A nanobody against a histidine-containing phosphotransfer protein

The target is a eukaryotic histidine-containing phosphotransfer protein: MPAQYSDARSEEGSTGMPEFGDSIDLATFEQILEMDDDEDEREFSKSIVYDFFSQAETTFEKMDSNLESKDLDQLSALGHFLKGSSATLGLTKLKDSCEKIQHYGAHKDETGANVISDDNVCLKACGKLIKQAKEEFREAEKALRKFYHDE

The starting nanobody, numbered sequentially rather than by an antibody scheme, is: QVQLVESGGGLVQAGGSLRLSCAVSGRIARFANVGWFRQAPGKEREFVAGIELFDGTTYVADSAKGRFTISRDNAKNSVYLQMDSLKPEDTALYYCAARFLNTEDGINNPGGYDYWGQGTQVTVSS

Predicted structure:
């Protein structure tokens, strides 16, 4: 049934089928949509998505604080935390940026394969990735609010 | 609706093994975490083991470390708790629990889980 949740055949502006582009993996997100009892109201999936919006905002605030205090261990933990929730919803760009934050916070390069011992290099990379993650989050948030007719 | 069904409990002699299963309705991959908890009579519910489903990271409580292993099978939409070297103090009702998003409470806090099974009894005789 996953293929029936998305209606990409229409340029329908108001109810739009996915204007998700590449920010949201539809196949993954459809797994959450399948849990809705009523596809016209979608109360379940909407509650999960909007809980995620709150979680992401709080996490970004914590990332900003820990970047200022130069706490790489906490940045790594926060990246790992938001990565998991982002992956569940199919927010691929945000998930990837959070994974890179996780790696740089753990003194690894963005792939996780190579050690970077210089804290300042890691902190600078985290700072850039946090800004990128925020932009990716807002892009996904805008698309999801439009999907749920809440703009 | 989310449904979690535990199975595999039973009576076993001390030193023995059991494997618990948690079958999850729908696709297990949509959850961030699944955890196993247990509650003995007169005691509070306690964390046993948990798994982060996106990357497979596992956690095991100190009381079970080295004896219990949590694993998953995405194709069967199931999480397993392999329990070896069982002791009478492992006697409890074992629950699986799941949540769609991470929470700040951590994987080991039962208050952070939204969905719970009915439990499966494990009884270890001396």

The structures and outcomes described here are computed predictions, unverified by experiment.

The first mutant of the binder is Thr57Arg + Asn102Ser. Thr57, in CDR2, only grazes the target's His80, while Asn102, in CDR3, lies against target Phe81 and hydrogen-bonds to its backbone and to Gln55 and Ser85. The model expects improved binding, so this becomes the parent, the best design so far. Arg57 rests on His80, and Ser102 keeps those bonds while bonding further with Ser85. A small hydroxyl probably suits this polar spot, though either swap could be responsible.

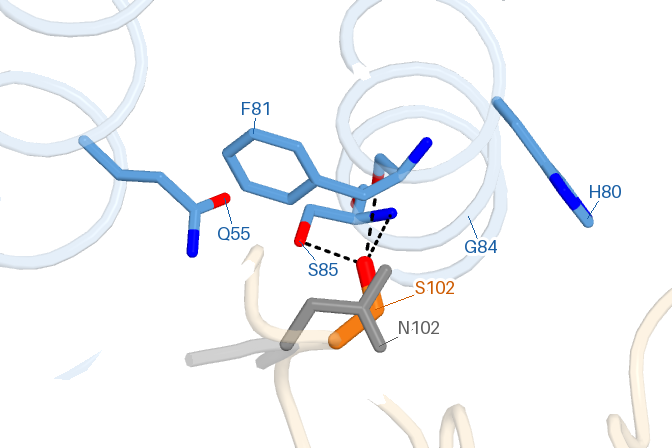
Asn102Ser near target Gln55, Phe81 and Ser85, with the old side chain gray, the new one orange and target residues blue. Throughout, dashed lines are the polar contacts of just the one model drawn; only those that persist from model to model count as bonds in the text.

Next comes Phe54Lys + Leu101Gly. Phe54, in CDR2, leans on target Ala87 and Lys95, and Leu101, in CDR3, sits among target Ile48, Asp51, Phe52 and Ser85. The pair likely makes a far looser binder, with no reliable placement on the target. Glycine would leave a largely hydrophobic pocket empty, and lysine would bring positive charge near Lys95.

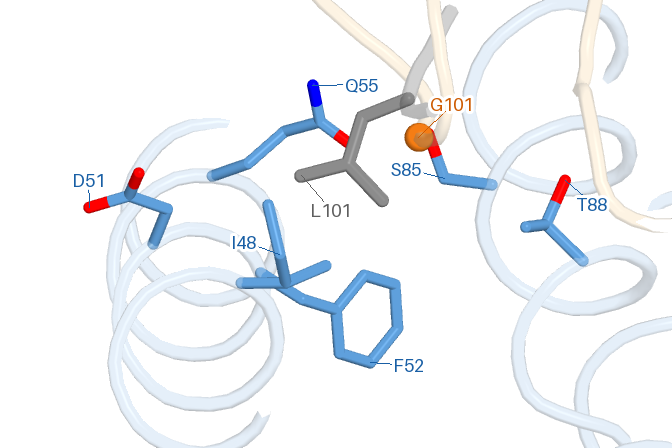
Leu101Gly, overlaid on the parent's pose, with target Ile48, Asp51, Phe52 and Ser85.

In Asn33Ile + Thr103Pro, the CDR1 asparagine has no lasting target contact, and the CDR3 threonine brushes target Gln55 and Phe81. The prediction is worse binding. Ile33 stays clear of the target and Pro103 just reaches Phe81. The contacts explain little, though proline may constrain the loop beside Ser102.

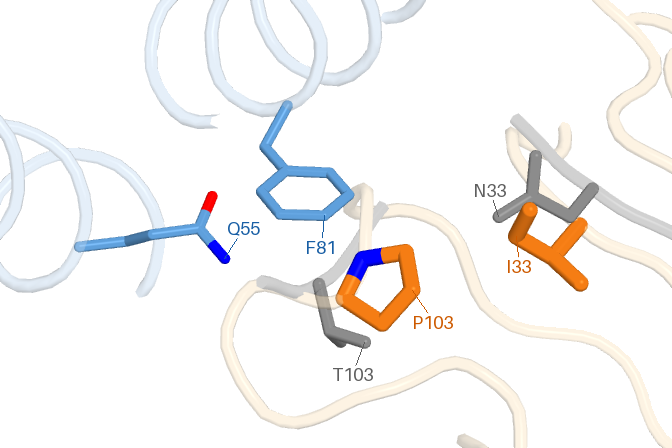
Thr103Pro + Asn33Ile, with target Gln55 and Phe81.

Ser102Leu + Glu104Met replaces the hydrogen-bonding serine and a CDR3 glutamate that touches target Phe81 and forms a salt bridge with Lys62. Together they appear binding-neutral, and the parent stays. Leu102 keeps the backbone bonds to Gln55 and Ser85 and lies on Phe81, while Met104 meets target Leu78 and Phe81. Hydrophobic contact may repay the lost polar bonds.

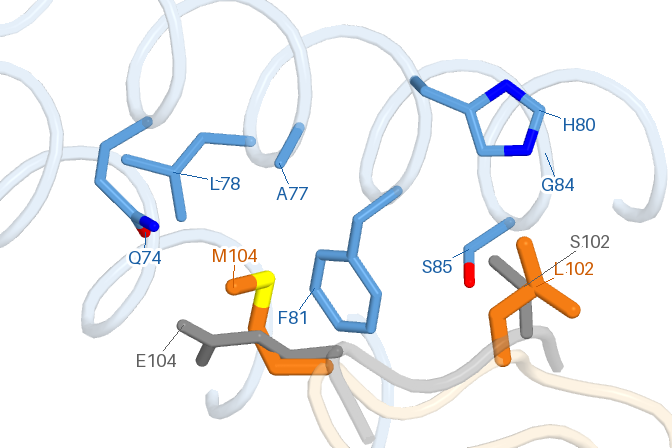
Ser102Leu + Glu104Met, with target Leu78, Phe81 and Ser85.

Ala29Gly + Asp55Tyr changes a CDR1 residue that skims target Gln31 and a CDR2 residue now only marginally in touch with target Lys83. This mutant scarcely finds a settled pose and is predicted to bind far worse. Such light contacts do not explain that, but glycine could loosen CDR1, and tyrosine is bulky and lacks the charge that complements Lys83.

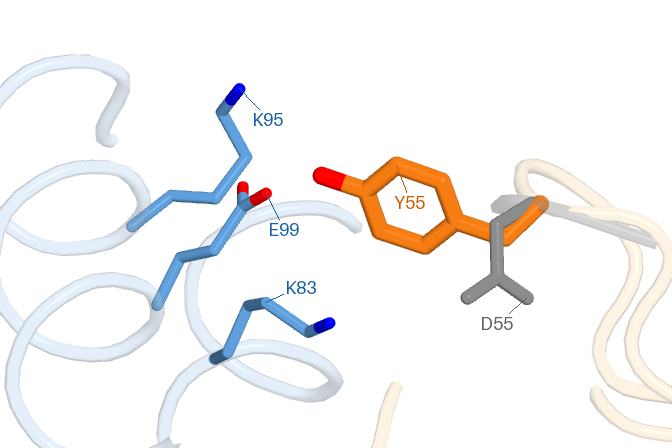
Asp55Tyr, overlaid on the parent's pose, with target Lys83, Lys95 and Glu99.

Asp55Asn + Ser102Asp takes the acid away from target Lys83 and puts one where serine bonds to target Phe81 and Ser85. Computed binding drops sharply, again without a dependable pose. A carboxylate may be costly to bury at 102, although this mutant, like the previous one, also gives up Asp55.

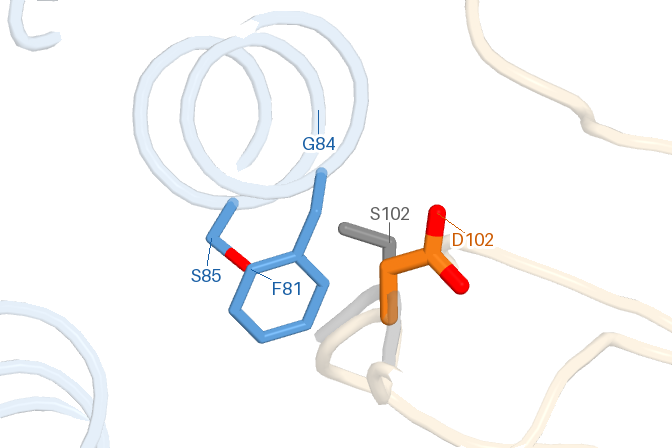
Ser102Asp, with target Phe81, Gly84 and Ser85.

Ala32Ser + Leu101His alters a CDR1 alanine at the edge of target Gly84 and Thr88, and the leucine lodged by target Ile48 and Phe52. Given these swaps, the model expects greatly diminished binding and cannot place the binder with confidence. A polar ring is probably a poor substitute in the leucine's pocket, though Ser32 may contribute.

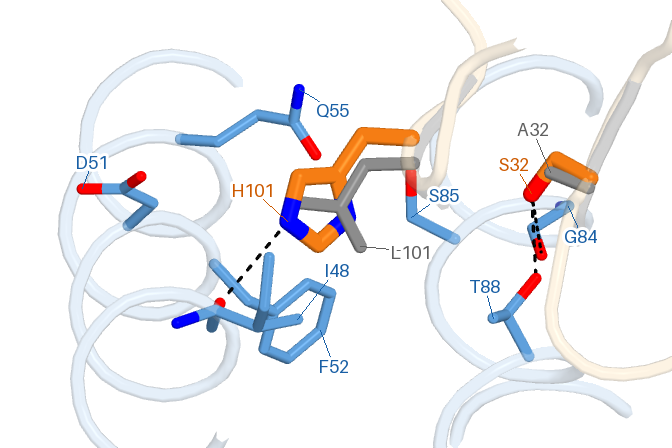
Leu101His + Ala32Ser, with target Ile48, Phe52, Gly84 and Thr88.

Phe54Pro + Tyr115Gln removes the ring on target Ala87 and Lys95 and a CDR3 ring that grazes target Phe44. The result is likely a much looser binder, with no credible pose. Both mutants lacking a ring at 54 have now fared badly, suggesting that its flat surface matters, although each carries a second swap.

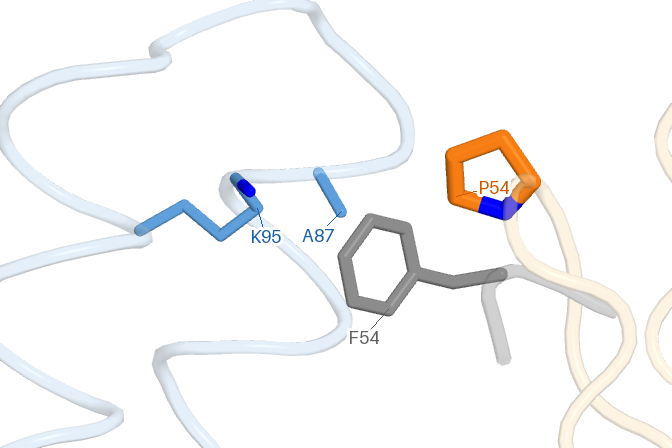
Phe54Pro, with target Ala87 and Lys95.

Ile28Thr + Arg99Ser changes residues in CDR1 and CDR3 that make no persistent target contact. The prediction is better binding, and this is the new parent. Thr28 only brushes target Met35, and Ser99 remains out of contact. However, the binder's Arg27 trades a salt bridge with target Glu34 for packing and a backbone bond at Met35, and its framework Val2 reaches target Phe44. The benefit is probably indirect, through the way the loops settle.

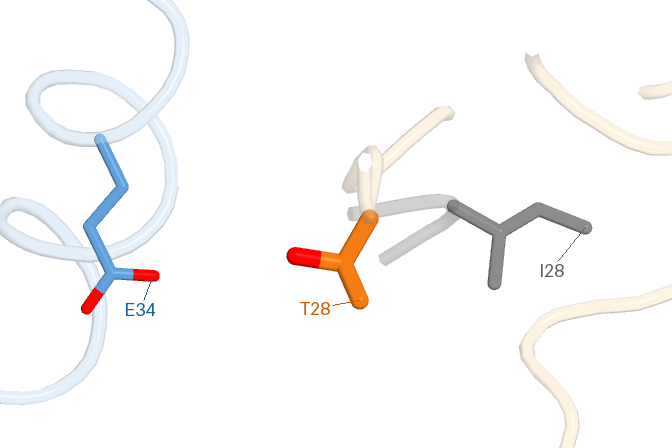
Ile28Thr, with the earlier binder overlaid on the new pose, beside target Glu34.

In Arg30Gln + Glu52Gln, the CDR1 arginine lies on the target's Thr28, and the CDR2 glutamate touches and hydrogen-bonds to target His80. The pair appears to disfavor binding. Gln52 keeps the hydrogen bond, but Gln30 barely reaches target Gln31 and Thr88, and the new contacts of the binder's Arg27 and Val2 vanish. The shorter side chain at 30 may let CDR1 shift.

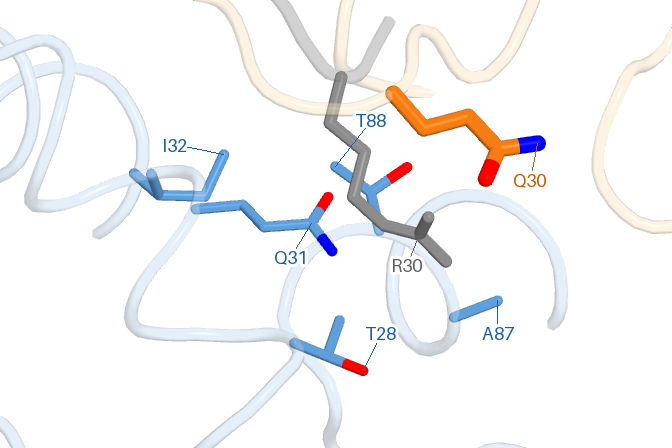
Arg30Gln, with target Thr28, Gln31 and Thr88.

Arg30His + Arg57Trp changes that same arginine and another, now only loosely touching target His80 and Gln102. The model has this binding about as well as the parent, which stays. His30 hydrogen-bonds to target Gln31 and rests on Thr88, Trp57 lies on His80, and the binder's Asp55 forms a salt bridge with target Lys83. Rings seem able to stand in for these arginines, at least together.

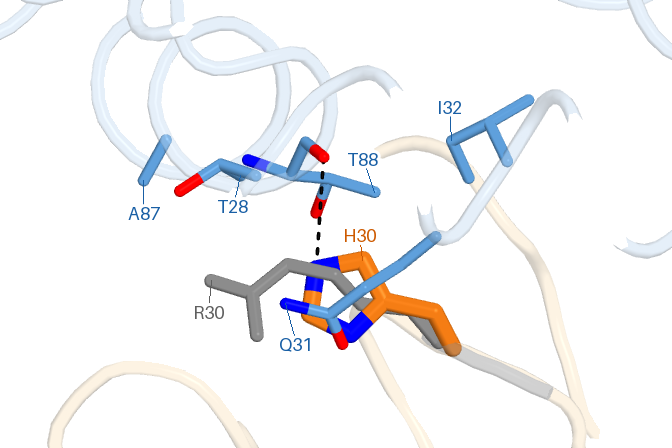
Arg30His, with target Thr28, Gln31 and Thr88.

Phe100Met + Asp105Gly is confined to CDR3. Phe100 sits against target Ile32, Phe44 and Ile48, with a backbone bond to Thr88, while Asp105 has no steady partner. Predicted binding improves, and both swaps carry forward in the new parent. Met100 contacts Met35, Phe44 and Ile48, and the binder's Arg30 now lies along Ile32 and Thr88 and bonds to the Ala87 backbone. Flexible methionine may fit this hydrophobic patch better, though Gly105, still out of contact, could help by relaxing the loop.

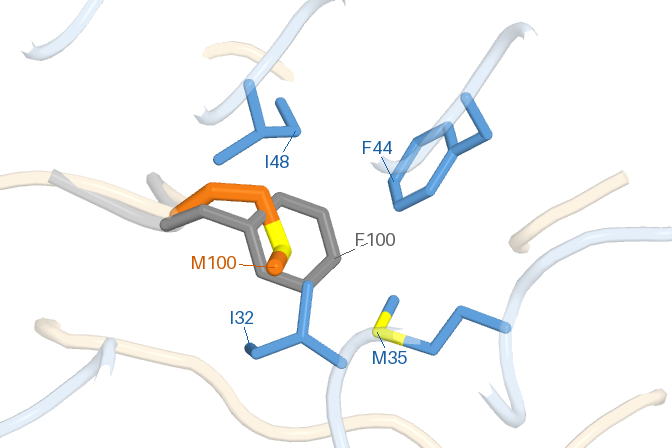
Phe100Met, with target Ile32, Met35, Phe44 and Ile48.

Met100Phe + Ser102Leu returns the ring to the patch of target Met35, Phe44 and Ile48 and replaces the serine bonded to target Phe81 and Ser85. This likely makes a far looser binder. Phe100 meets the same residues as methionine, and Leu102 touches Phe81 and Gly84 but loses the serine's extra bonds. The binder's Leu101 also slips off target Leu89. Since Phe100 and Leu102 were tolerated together earlier, alongside Met104, the penalty seems to depend on their surroundings.

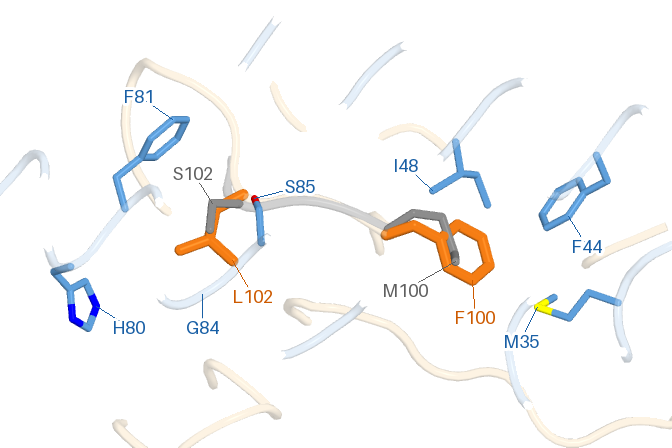
Ser102Leu + Met100Phe, with target Met35, Phe44, Ile48, Phe81 and Ser85.

Met100Phe + Ser102Glu alters the same methionine and serine, this time with an acid at 102. Again the prediction is much worse binding. Phe100 regains its backbone bond to target Thr88, but Glu102 sits on Phe81 and Gly84 without the serine's extra bonds, and Leu101 again loses Leu89. The shared return to phenylalanine and the shared loss of serine are both plausible causes.

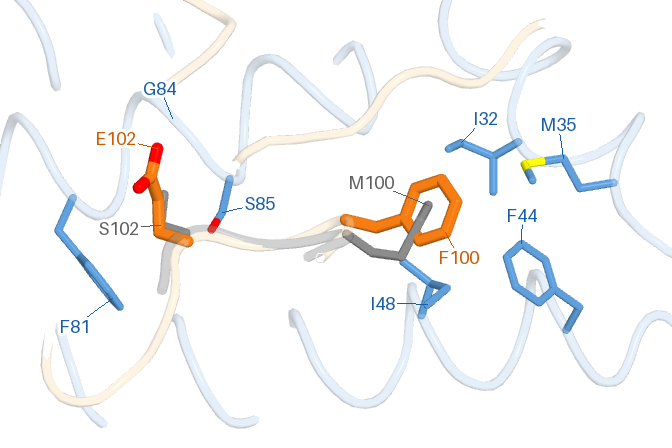
Ser102Glu + Met100Phe, with target Phe44, Ile48, Phe81 and Gly84.

In Thr28Lys + Leu101Phe, the binder's threonine skims target Met35, and its leucine is enclosed by target Ile48, Asp51, Phe52, Gln55, Ser85 and Leu89. The pair appears to disfavor binding. Lys28 gains a salt bridge with target Glu34, but Phe101 exchanges Asp51 and Gln55 for Thr88, and neighboring Ser102 loses its backbone bond to Gln55. The larger ring probably displaces the loop.

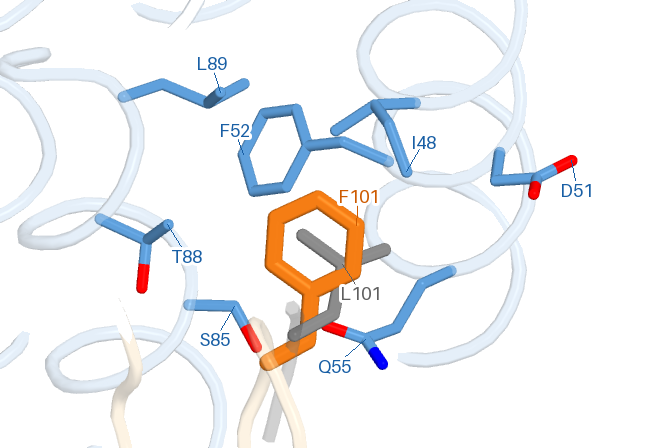
Leu101Phe, with target Ile48, Phe52, Gln55, Thr88 and Leu89.

Ala29Ser + Phe31Leu changes CDR1, where the alanine now rests on target Met35 and the phenylalanine just reaches target Thr88. The model has this binding worse than the parent. Ser29 lets go of Met35, Leu31 remains peripheral, and the binder's Ala32 leaves Thr88. A hydroxyl may suit Met35 less well, or the smaller residue at 31 may support the loop poorly.

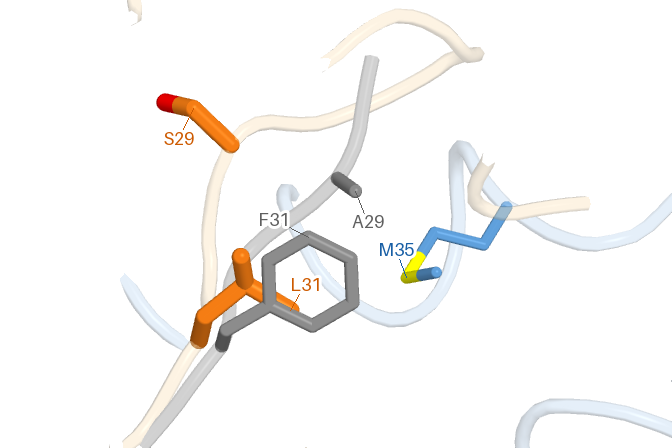
Ala29Ser + Phe31Leu, with target Met35.

Phe54Tyr + Tyr115Trp enlarges the ring on target Lys83, Gly84 and Ala87 and the one on target Phe44. Binding is expected to diminish. Both keep their partners, and Tyr54 adds a hydrogen bond to target His80, but the binder's Ala32 and Leu101 lose Thr88 and Leu89, respectively. Extra bulk at the edges may unseat the center.

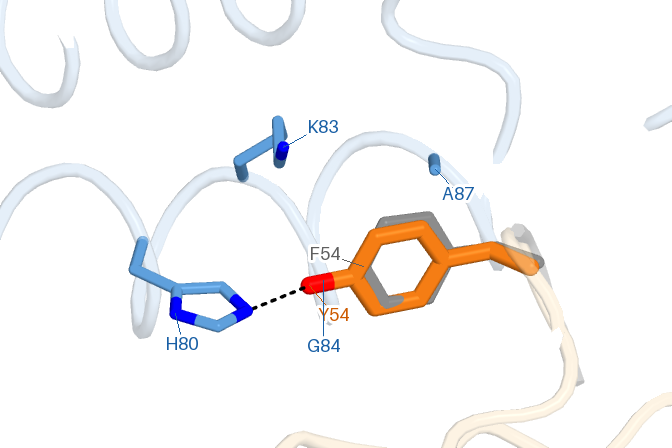
Phe54Tyr, with target His80, Lys83, Gly84 and Ala87.

Arg30Gln + Ser102His replaces the serine at target Phe81 and Ser85 and an arginine that now spans target Thr28, Gln31, Ile32 and Thr88 and bonds to the Ala87 and Thr88 backbone. This is likely a looser binder. His102 keeps the bonds to Gln55 and Phe81 but only part of the bonding to Ser85, and Gln30 again makes just glancing contact. Glutamine probably cannot match the arginine's reach, though neither swap is isolated.

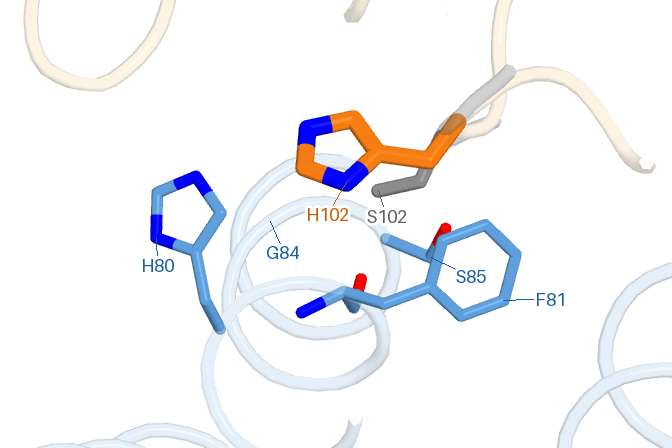
Ser102His, with target His80, Phe81, Gly84 and Ser85.

The best design overall carries Ile28Thr + Thr57Arg + Arg99Ser + Phe100Met + Asn102Ser + Asp105Gly. It has a confidently modelled interface and is predicted to bind far better than the start.

Its sequence is: QVQLVESGGGLVQAGGSLRLSCAVSGRTARFANVGWFRQAPGKEREFVAGIELFDGRTYVADSAKGRFTISRDNAKNSVYLQMDSLKPEDTALYYCAASMLSTEGGINNPGGYDYWGQGTQVTVSS

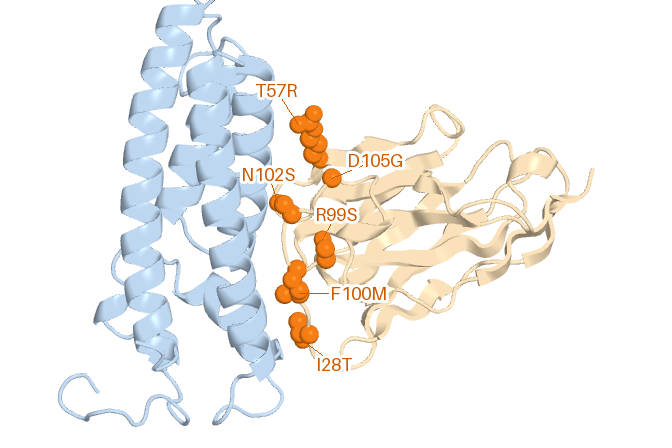
The final complex, with the target pale blue, the binder pale orange and side chains that differ from the start as orange spheres.

The predictions favor an interface centered on binder positions 100 to 102: a flexible hydrophobe, methionine, against target Met35, Phe44 and Ile48; leucine in the pocket by Phe52 and Leu89; and a small serine bonding to Gln55, Phe81 and Ser85. Around this core they favor a long arginine at binder position 30 reaching target Ala87 and Thr88, alanine at 29 against Met35, phenylalanine at 54 over Gly84 and Ala87, and tyrosine at 115 on Phe44. The binder's Glu52 and Arg57 attend target His80, and its Asp55 seems worth keeping near Lys83. Smaller residues at 28, 99 and 105 accompany predicted gains despite little direct contact.

Because the swaps came in pairs, blame is uncertain, but the predictions argue against glycine or a ring at 101, an acid at 102, glutamine at 30, and removing or enlarging the rings at 54 and 115. A new salt bridge or hydrogen bond at the rim seems not to pay when it comes with a disturbed core.